Biochemist: The target is the intracellular proteinase inhibitor BsuPI domain-containing protein, from the Terrabacteria group.

Target sequence: MSSCQITTAQQEMARGLTFRFDKPEMEVERIAVYPYPDLTRLWVRVQLTSFATPVNIEMTCFDPEGQVVADMLLVEWREPYISLTMHLKKPPQPDAEYTLQVQVERAGKPLAVGEHIFPLTFIDPNQE

Starting minibinder sequence: GYIIIYAPSEEKGKKAAIEYRRRYRDRKDRFIPDGGLVVFVRTPDGRRFYMDENNELVELPPPQ

Backbone model:
Amino acid sequence: MSSCQITTAQQEMARGLTFRFDKPEMEVERIAVYPYPDLTRLWVRVQLTSFATPVNIEMTCFDPEGQVVADMLLVEWREPYISLTMHLKKPPQPDAEYTLQVQVERAGKPLAVGEHIFPLTFIDPNQE
Amino acid sequence: GYIIIYAPSEEKGKKAAIEYRRRYRDRKDRFIPDGGLVVFVRTPDGRRFYMDENNELVELPPPQ
Repeated sequence: MSSCQITTAQQEMARGLTFRFDKPEMEVERIAVYPYPDLTRLWVRVQLTSFATPVNIEMTCFDPEGQVVADMLLVEWREPYISLTMHLKKPPQPDAEYTLQVQVERAGKPLAVGEHIFPLTFIDPNQE
Repeated sequence: GYIIIYAPSEEKGKKAAIEYRRRYRDRKDRFIPDGGLVVFVRTPDGRRFYMDENNELVELPPPQ
């Protein structure tokens, strides 16, 4: 049975490049988007790397033509898990390809960005 | 277009709204439709605001 911790430590020692490597302070670890049945609302779930100092988070949804159809800014956010509803401001294009972009910054310094491409489709979790 | 800003206080929401409005005015590379920008602010206590043309927050009534 192998351990990922042992493998990571061996890789860092084998490189011998620095006194120590710092991993990125912030990543957008997961983005999930669940359109509502009316296709005008999106249930958005985002997991960020845990952090001690609050961050600013901007979430922007683009339609298939690249136009912004929803935008939301979370100021001095303290929770690494986000679960919020975004409202589309243009008529939905069912089954079309939309993009959610998540940008994280602090004091004007960019920390992380993530993107998630999804079809604007409702999938009923109770449908057989 | 419009944006919803969640901020820990009215004052911090106003500051963020002014900065976003300035960024929007100065840059059109975000594919935001022409027709102006409406800025909303929400605080953790459930209060909601919009930003008027003079960069002042005007409180909206609570939703029913």

Structural biologist: All structures and outcomes here are model predictions, so experiments might show something different.

Biochemist: The first mutant carries K12→M, in the binder's first helix. What does that do?

Structural biologist: K12 rests against target E76 and forms a salt bridge with it. The mutant ranks worse than the starting design, which remains our baseline, the best design so far. Methionine still touches E76, but it is uncharged, so the lost salt bridge is the likely cost.

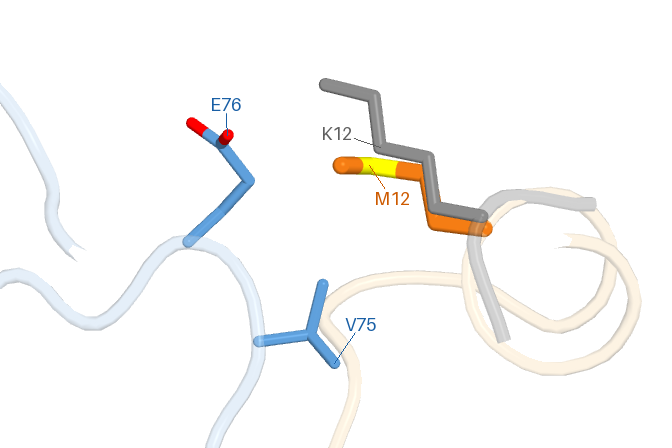
Binder edit K12→M near target V75 and E76, with the old side chain gray, the new one orange and target residues blue. Each close-up shows one of several predicted models, with close polar atoms joined by dashes; the text counts only contacts that most of the models share.

Biochemist: What about I5→S, in the binder's first strand?

Structural biologist: I5 lies against target L73. With serine, the design ranks far worse, and no reliable binding arrangement emerges. A small polar side chain probably cannot replace isoleucine's hydrophobic contact with that leucine.

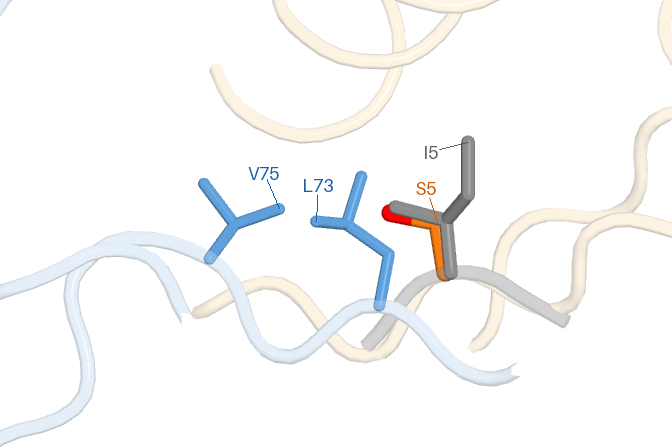
Binder edit I5→S beside target L73 and V75.

Biochemist: And I3→Y, on the same strand?

Structural biologist: I3 contacts target D71 and M72. This mutant ranks far worse than the baseline. Its position on the target is too uncertain to read contacts from, though tyrosine's long, rigid ring may fit poorly where isoleucine sits.

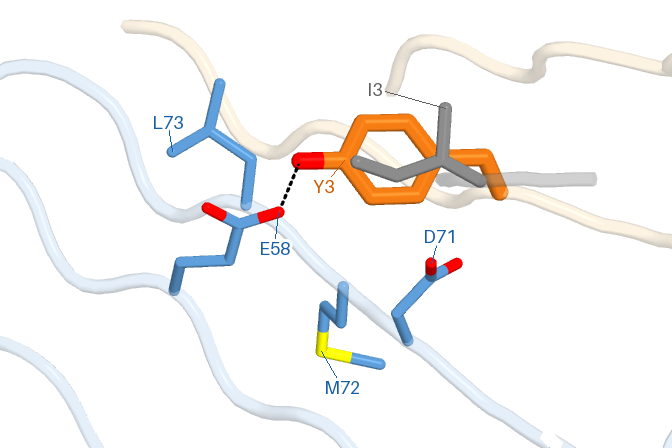
Binder edit I3→Y with target E58, D71, M72 and L73.

Biochemist: How does R23→V, in the binder's first helix, fare?

Structural biologist: R23 makes a salt bridge with target E58. Putting valine there ranks far worse. V23 has no consistent contact with the target, while binder Y20 picks up a hydrogen bond to E58. That neutral bond apparently cannot make up for arginine's reach and positive charge.

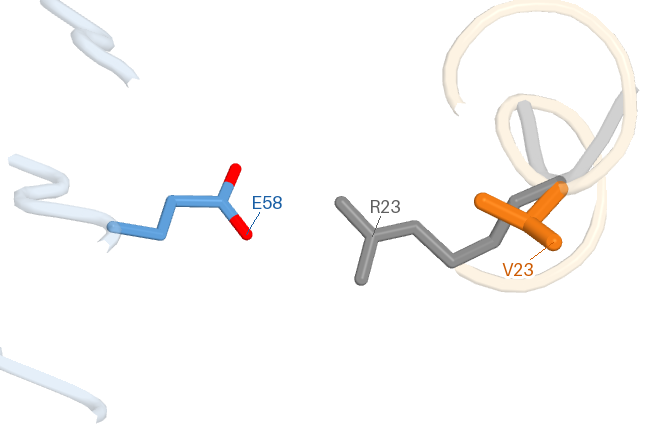
Binder edit R23→V and target E58.

Biochemist: Back at binder position 12, what happens with K12→Q?

Structural biologist: The lysine, again, both touches target E76 and pairs with its charge. Glutamine ranks far worse, leaving the binder without a dependable placement. Since both neutral replacements lose ground, the charge probably matters, but the contacts don't show why glutamine costs more than methionine.

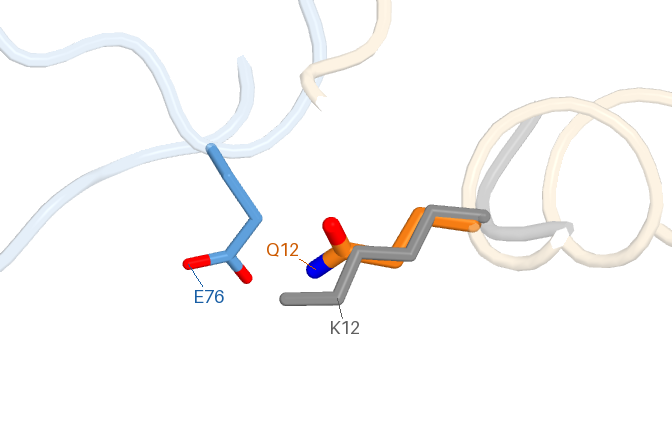
Binder edit K12→Q next to target E76.

Biochemist: What comes of Y6→L, in the binder's first strand?

Structural biologist: Y6 sets its side chain against target M72, L74 and W77, while its backbone hydrogen-bonds to the backbones of target L73 and V75. The mutant ranks better and becomes the baseline. Leucine keeps all those contacts, although binder P8 no longer touches target E76. My inference is that this nonpolar patch suits a compact aliphatic side chain better than a ring bearing a hydroxyl.

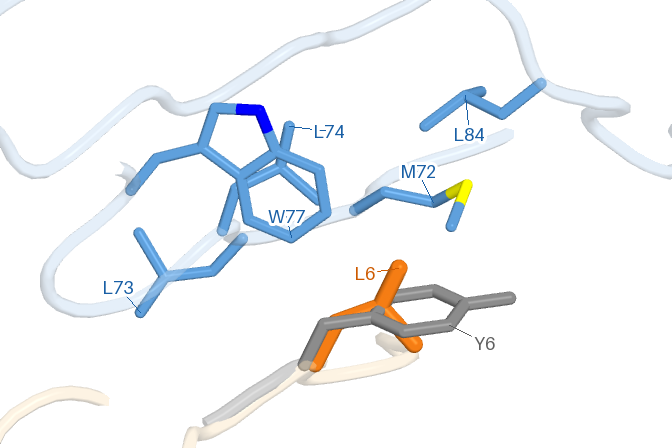
Binder edit Y6→L among target M72, L73, L74, W77 and L84.

Biochemist: With L6 carried forward, what does the strand edit I4→S do?

Structural biologist: In this baseline, I4 makes backbone hydrogen bonds with target D71 and L73 and leans on target M72. Serine ranks worse. The backbone bonds survive and the M72 contact goes. That loss may contribute, though it need not be the whole explanation, since what a replacement offers in return also matters.

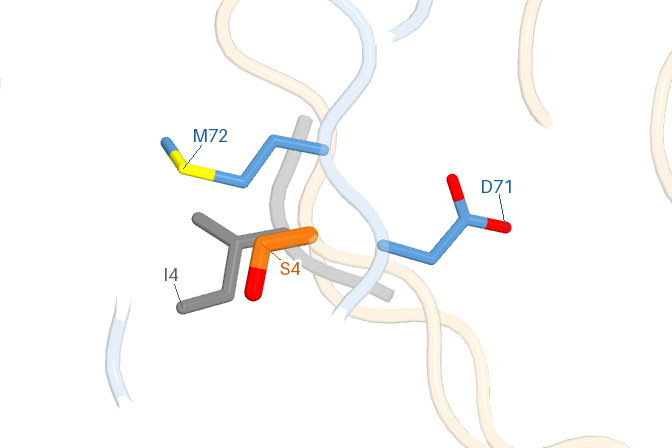
Binder edit I4→S near target D71 and M72.

Biochemist: Suppose the binder takes L6→F.

Structural biologist: L6 touches target M72, L74 and W77. Phenylalanine ranks worse, so leucine stays. The ring retains M72 and L74, and the backbone bonds hold, but contact with W77 disappears. Phenylalanine has no hydroxyl, which suggests that ring shape, beyond any question of polarity, is a drawback here.

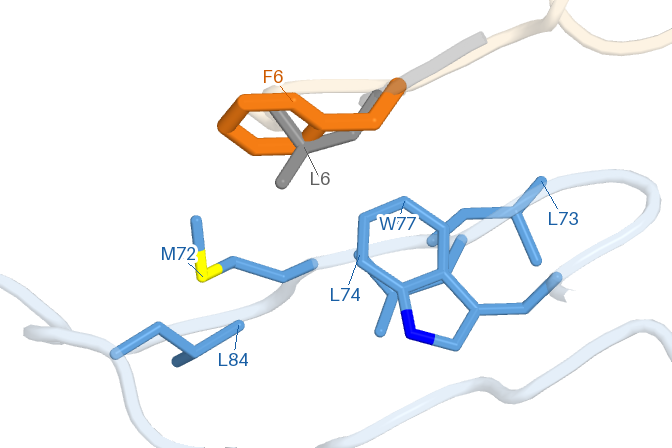
Binder edit L6→F with target M72, L73, L74, W77 and L84.

Biochemist: One residue along the binder strand, how does A7→I compare?

Structural biologist: A7 sits against target V75. The isoleucine mutant ranks far worse, and the prediction cannot settle on a bound arrangement. Another hydrophobic residue ought to suit valine chemically, so I suspect there is little room for more than alanine's methyl group.

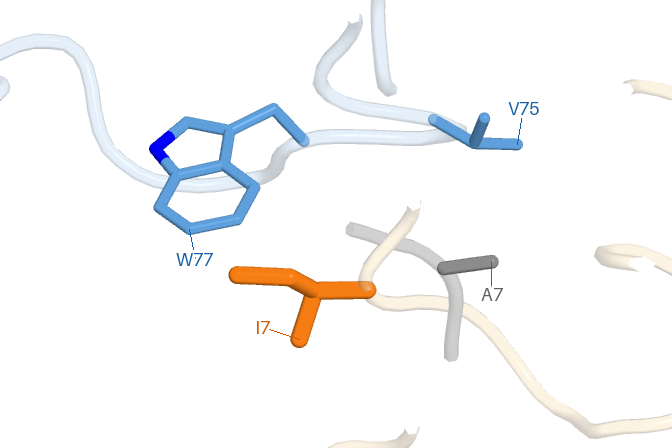
Binder edit A7→I, overlaid on the baseline's pose, with target V75 and W77.

Biochemist: And A7→D at that same position?

Structural biologist: This replaces the methyl group on target V75 with a short acidic side chain. It also ranks far worse, with no trustworthy placement. Aspartate is larger than alanine, and shielding its charge from water beside a valine would probably be costly.

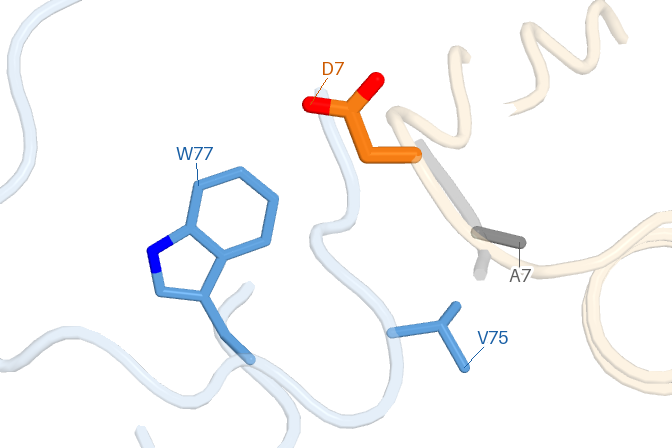
Binder edit A7→D, superimposed on the baseline's pose, near target V75 and W77.

Biochemist: What does the binder edit L6→W give?

Structural biologist: Leucine covers the target patch of M72, L74 and W77. Tryptophan ranks worse. It keeps those partners and the backbone bonds, and even reaches target L84, while binder P8 regains target E76. The added contacts don't explain the result, but it fits the idea that aromatic rings sit less comfortably here than leucine.

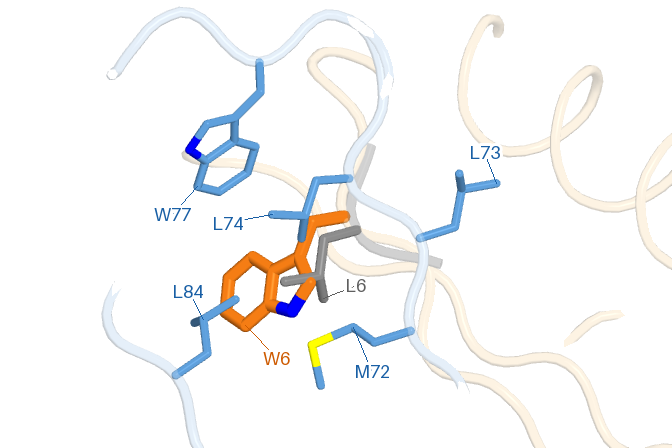
Binder edit L6→W among target M72, L73, L74, W77 and L84.

Biochemist: How about tryptophan next door, with A7→W?

Structural biologist: The alanine's partner is still target V75. This design ranks far worse than the baseline, and its binding geometry is unresolved. Branched, acidic and aromatic replacements all exceed alanine in size, so crowding is the simplest shared explanation.

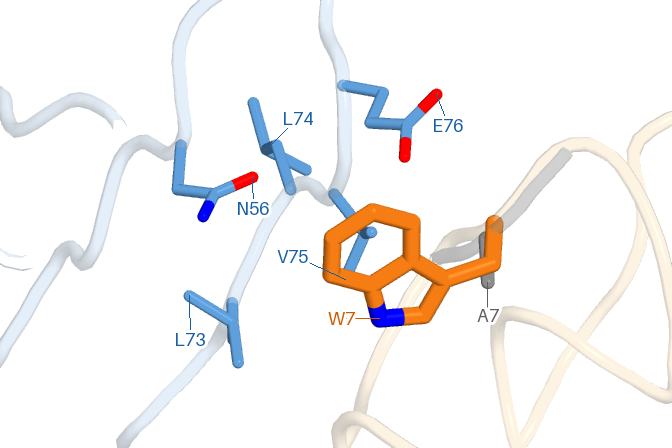
Binder edit A7→W, laid onto the baseline's pose, with target N56, L73, L74, V75 and E76.

Biochemist: Moving to the binder's first helix, what is the effect of A16→E?

Structural biologist: A16 only grazes target L73 and V75. With glutamate, the mutant ranks far worse. E16 presses against V75, and binder P8 gains contact with target E76. The likely trouble is a larger, charged group placed against a hydrophobic surface, with no salt bridge to compensate.

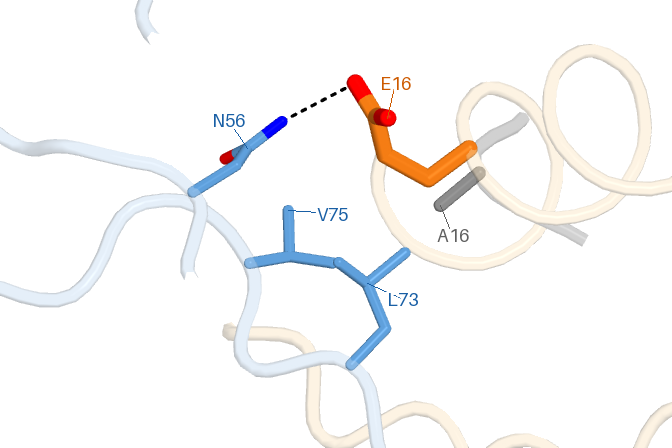
Binder edit A16→E near target N56, L73 and V75.

Biochemist: What if the binder's strand gets L6→A?

Structural biologist: That trims the side chain touching target M72, L74 and W77. The result ranks worse. Alanine preserves the backbone hydrogen bonds to target L73 and V75 but gives up the side-chain contacts. This position seems to need enough bulk to reach the patch, as well as a suitable shape.

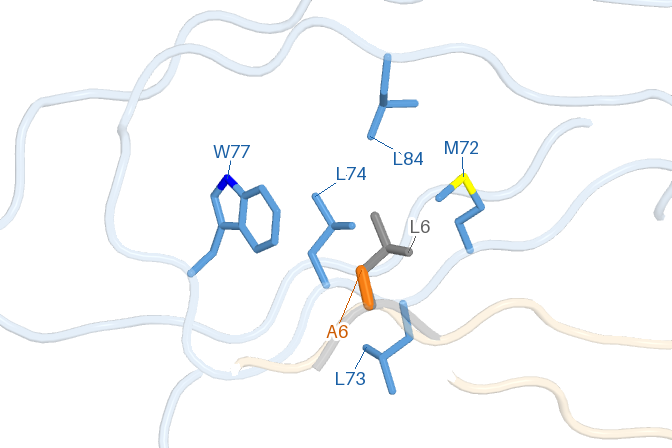
Binder edit L6→A with target M72, L73, L74, W77 and L84.

Biochemist: Near the start of that strand, how does Y2→H turn out?

Structural biologist: Y2 lies against target K89, in a loop. Histidine ranks better, so the baseline now carries both H2 and L6. H2 touches K89 too, leaving the gain unexplained by contacts alone. Perhaps the smaller polar ring fits more easily beside the lysine.

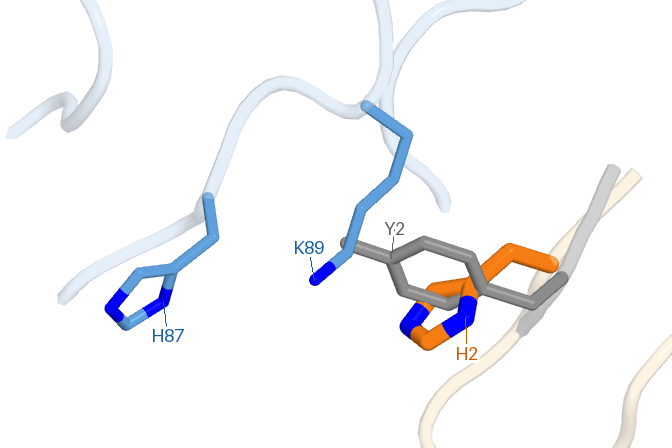
Binder edit Y2→H beside target H87 and K89.

Biochemist: On that baseline, what does I4→D do?

Structural biologist: I4 touches target M72 and bonds through its backbone to target D71 and L73. The ranking is about the same, and isoleucine is kept. Aspartate holds the backbone bonds, but both it and binder I3 lose M72. So the M72 contact at position 4 looks dispensable, and its loss cannot fully explain serine's result. Attraction to nearby target K89 might compensate here, though no salt bridge is predicted.

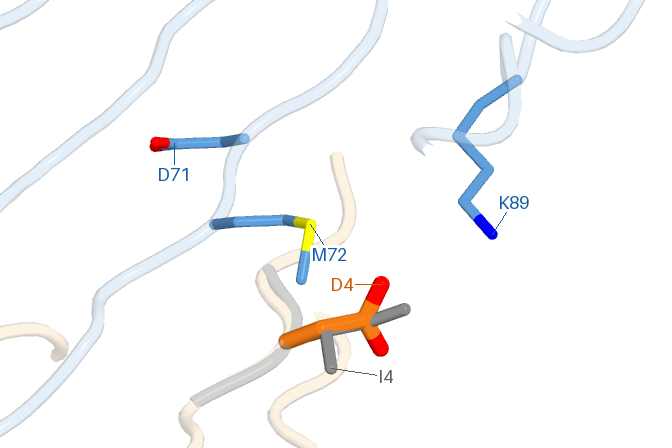
Binder edit I4→D with target D71, M72 and K89.

Biochemist: What about exchanging the binder's leucine for its isomer, L6→I?

Structural biologist: L6 rests on target M72, L74 and W77. The two designs rank about level, so the baseline keeps leucine. Isoleucine makes the same contacts and backbone bonds. Elsewhere, binder P8 gains target E76 and binder I3 loses target M72. The patch appears to accept either of these medium-sized aliphatic side chains.

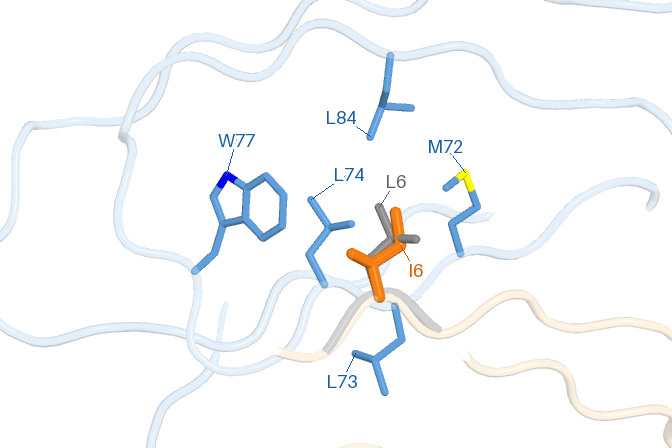
Binder edit L6→I among target M72, L73, L74, W77 and L84.

Biochemist: How does P33→I, in a binder loop, compare?

Structural biologist: P33 has no lasting contact with the target. Its replacement ranks far worse. I33 touches target K89, and the binder sits differently on the target. Proline restricts the backbone, so it may shape the loop in a way that supports the original arrangement, or the new contact may draw the binder away from it.

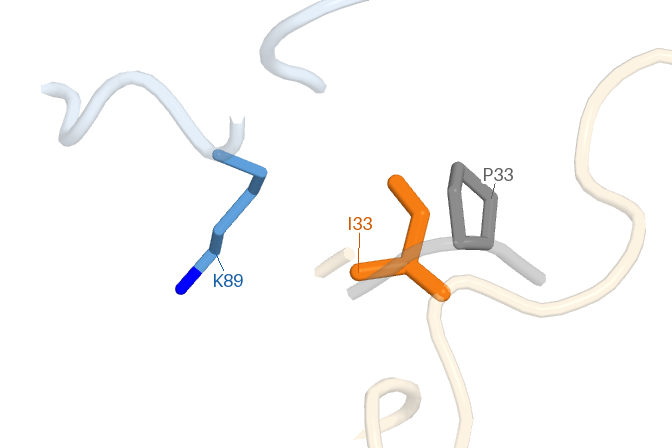
Binder edit P33→I near target K89, with the old binder laid onto the new pose.

Biochemist: And D29→A, also in a binder loop?

Structural biologist: D29 makes no regular contact with the target. The mutant ranks about the same and is not carried forward. Alanine finds no steady partner either, and binder I3 loses contact with target M72. This side chain probably contributes little to the interface.

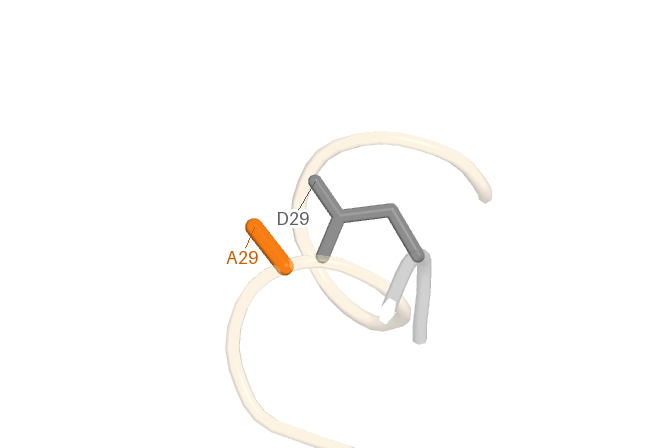
Binder edit D29→A, with no target residue close enough to be drawn.

Biochemist: Which design comes out best overall?

Structural biologist: The one combining Y2→H and Y6→L. It ranks far better than the start, and its interface is predicted with confidence.

Final sequence: GHIIILAPSEEKGKKAAIEYRRRYRDRKDRFIPDGGLVVFVRTPDGRRFYMDENNELVELPPPQ

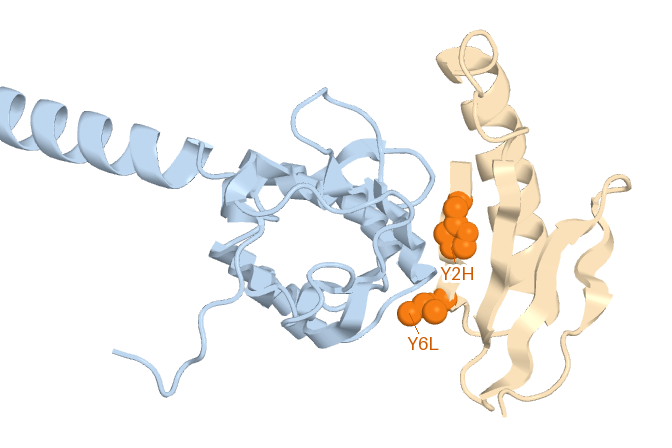
The final complex, with the target pale blue, the binder pale orange and the side chains changed by Y2→H and Y6→L as orange spheres.

Biochemist: So what does this target want from a binder?

Structural biologist: The predictions favor a strand that pairs with the target's own, through backbone hydrogen bonds from binder positions 4 and 6 to target D71, L73 and V75. Along it, they favor nonpolar side chains of the right size: I3 on target D71 and M72, I5 on target L73, and leucine or isoleucine at 6 on target M72, L74 and W77. The small A7 meets target V75, as does binder P8. At binder position 2, histidine is preferred to tyrosine beside target K89, while position 4 accepts isoleucine or aspartate more readily than serine.

From the helix, they favor positive charges facing the target's acids, with binder K12 on E76 and binder R23 on E58. Binder Y20 adds a hydrogen bond to target D71, though no mutant tests it.

The predictions disfavor neutralizing those charges, putting tyrosine at binder position 3 or serine at 5, using an aromatic ring or alanine at 6, enlarging A7, or placing glutamate at 16. They also favor proline over isoleucine at 33, even though that proline has no steady contact with the target.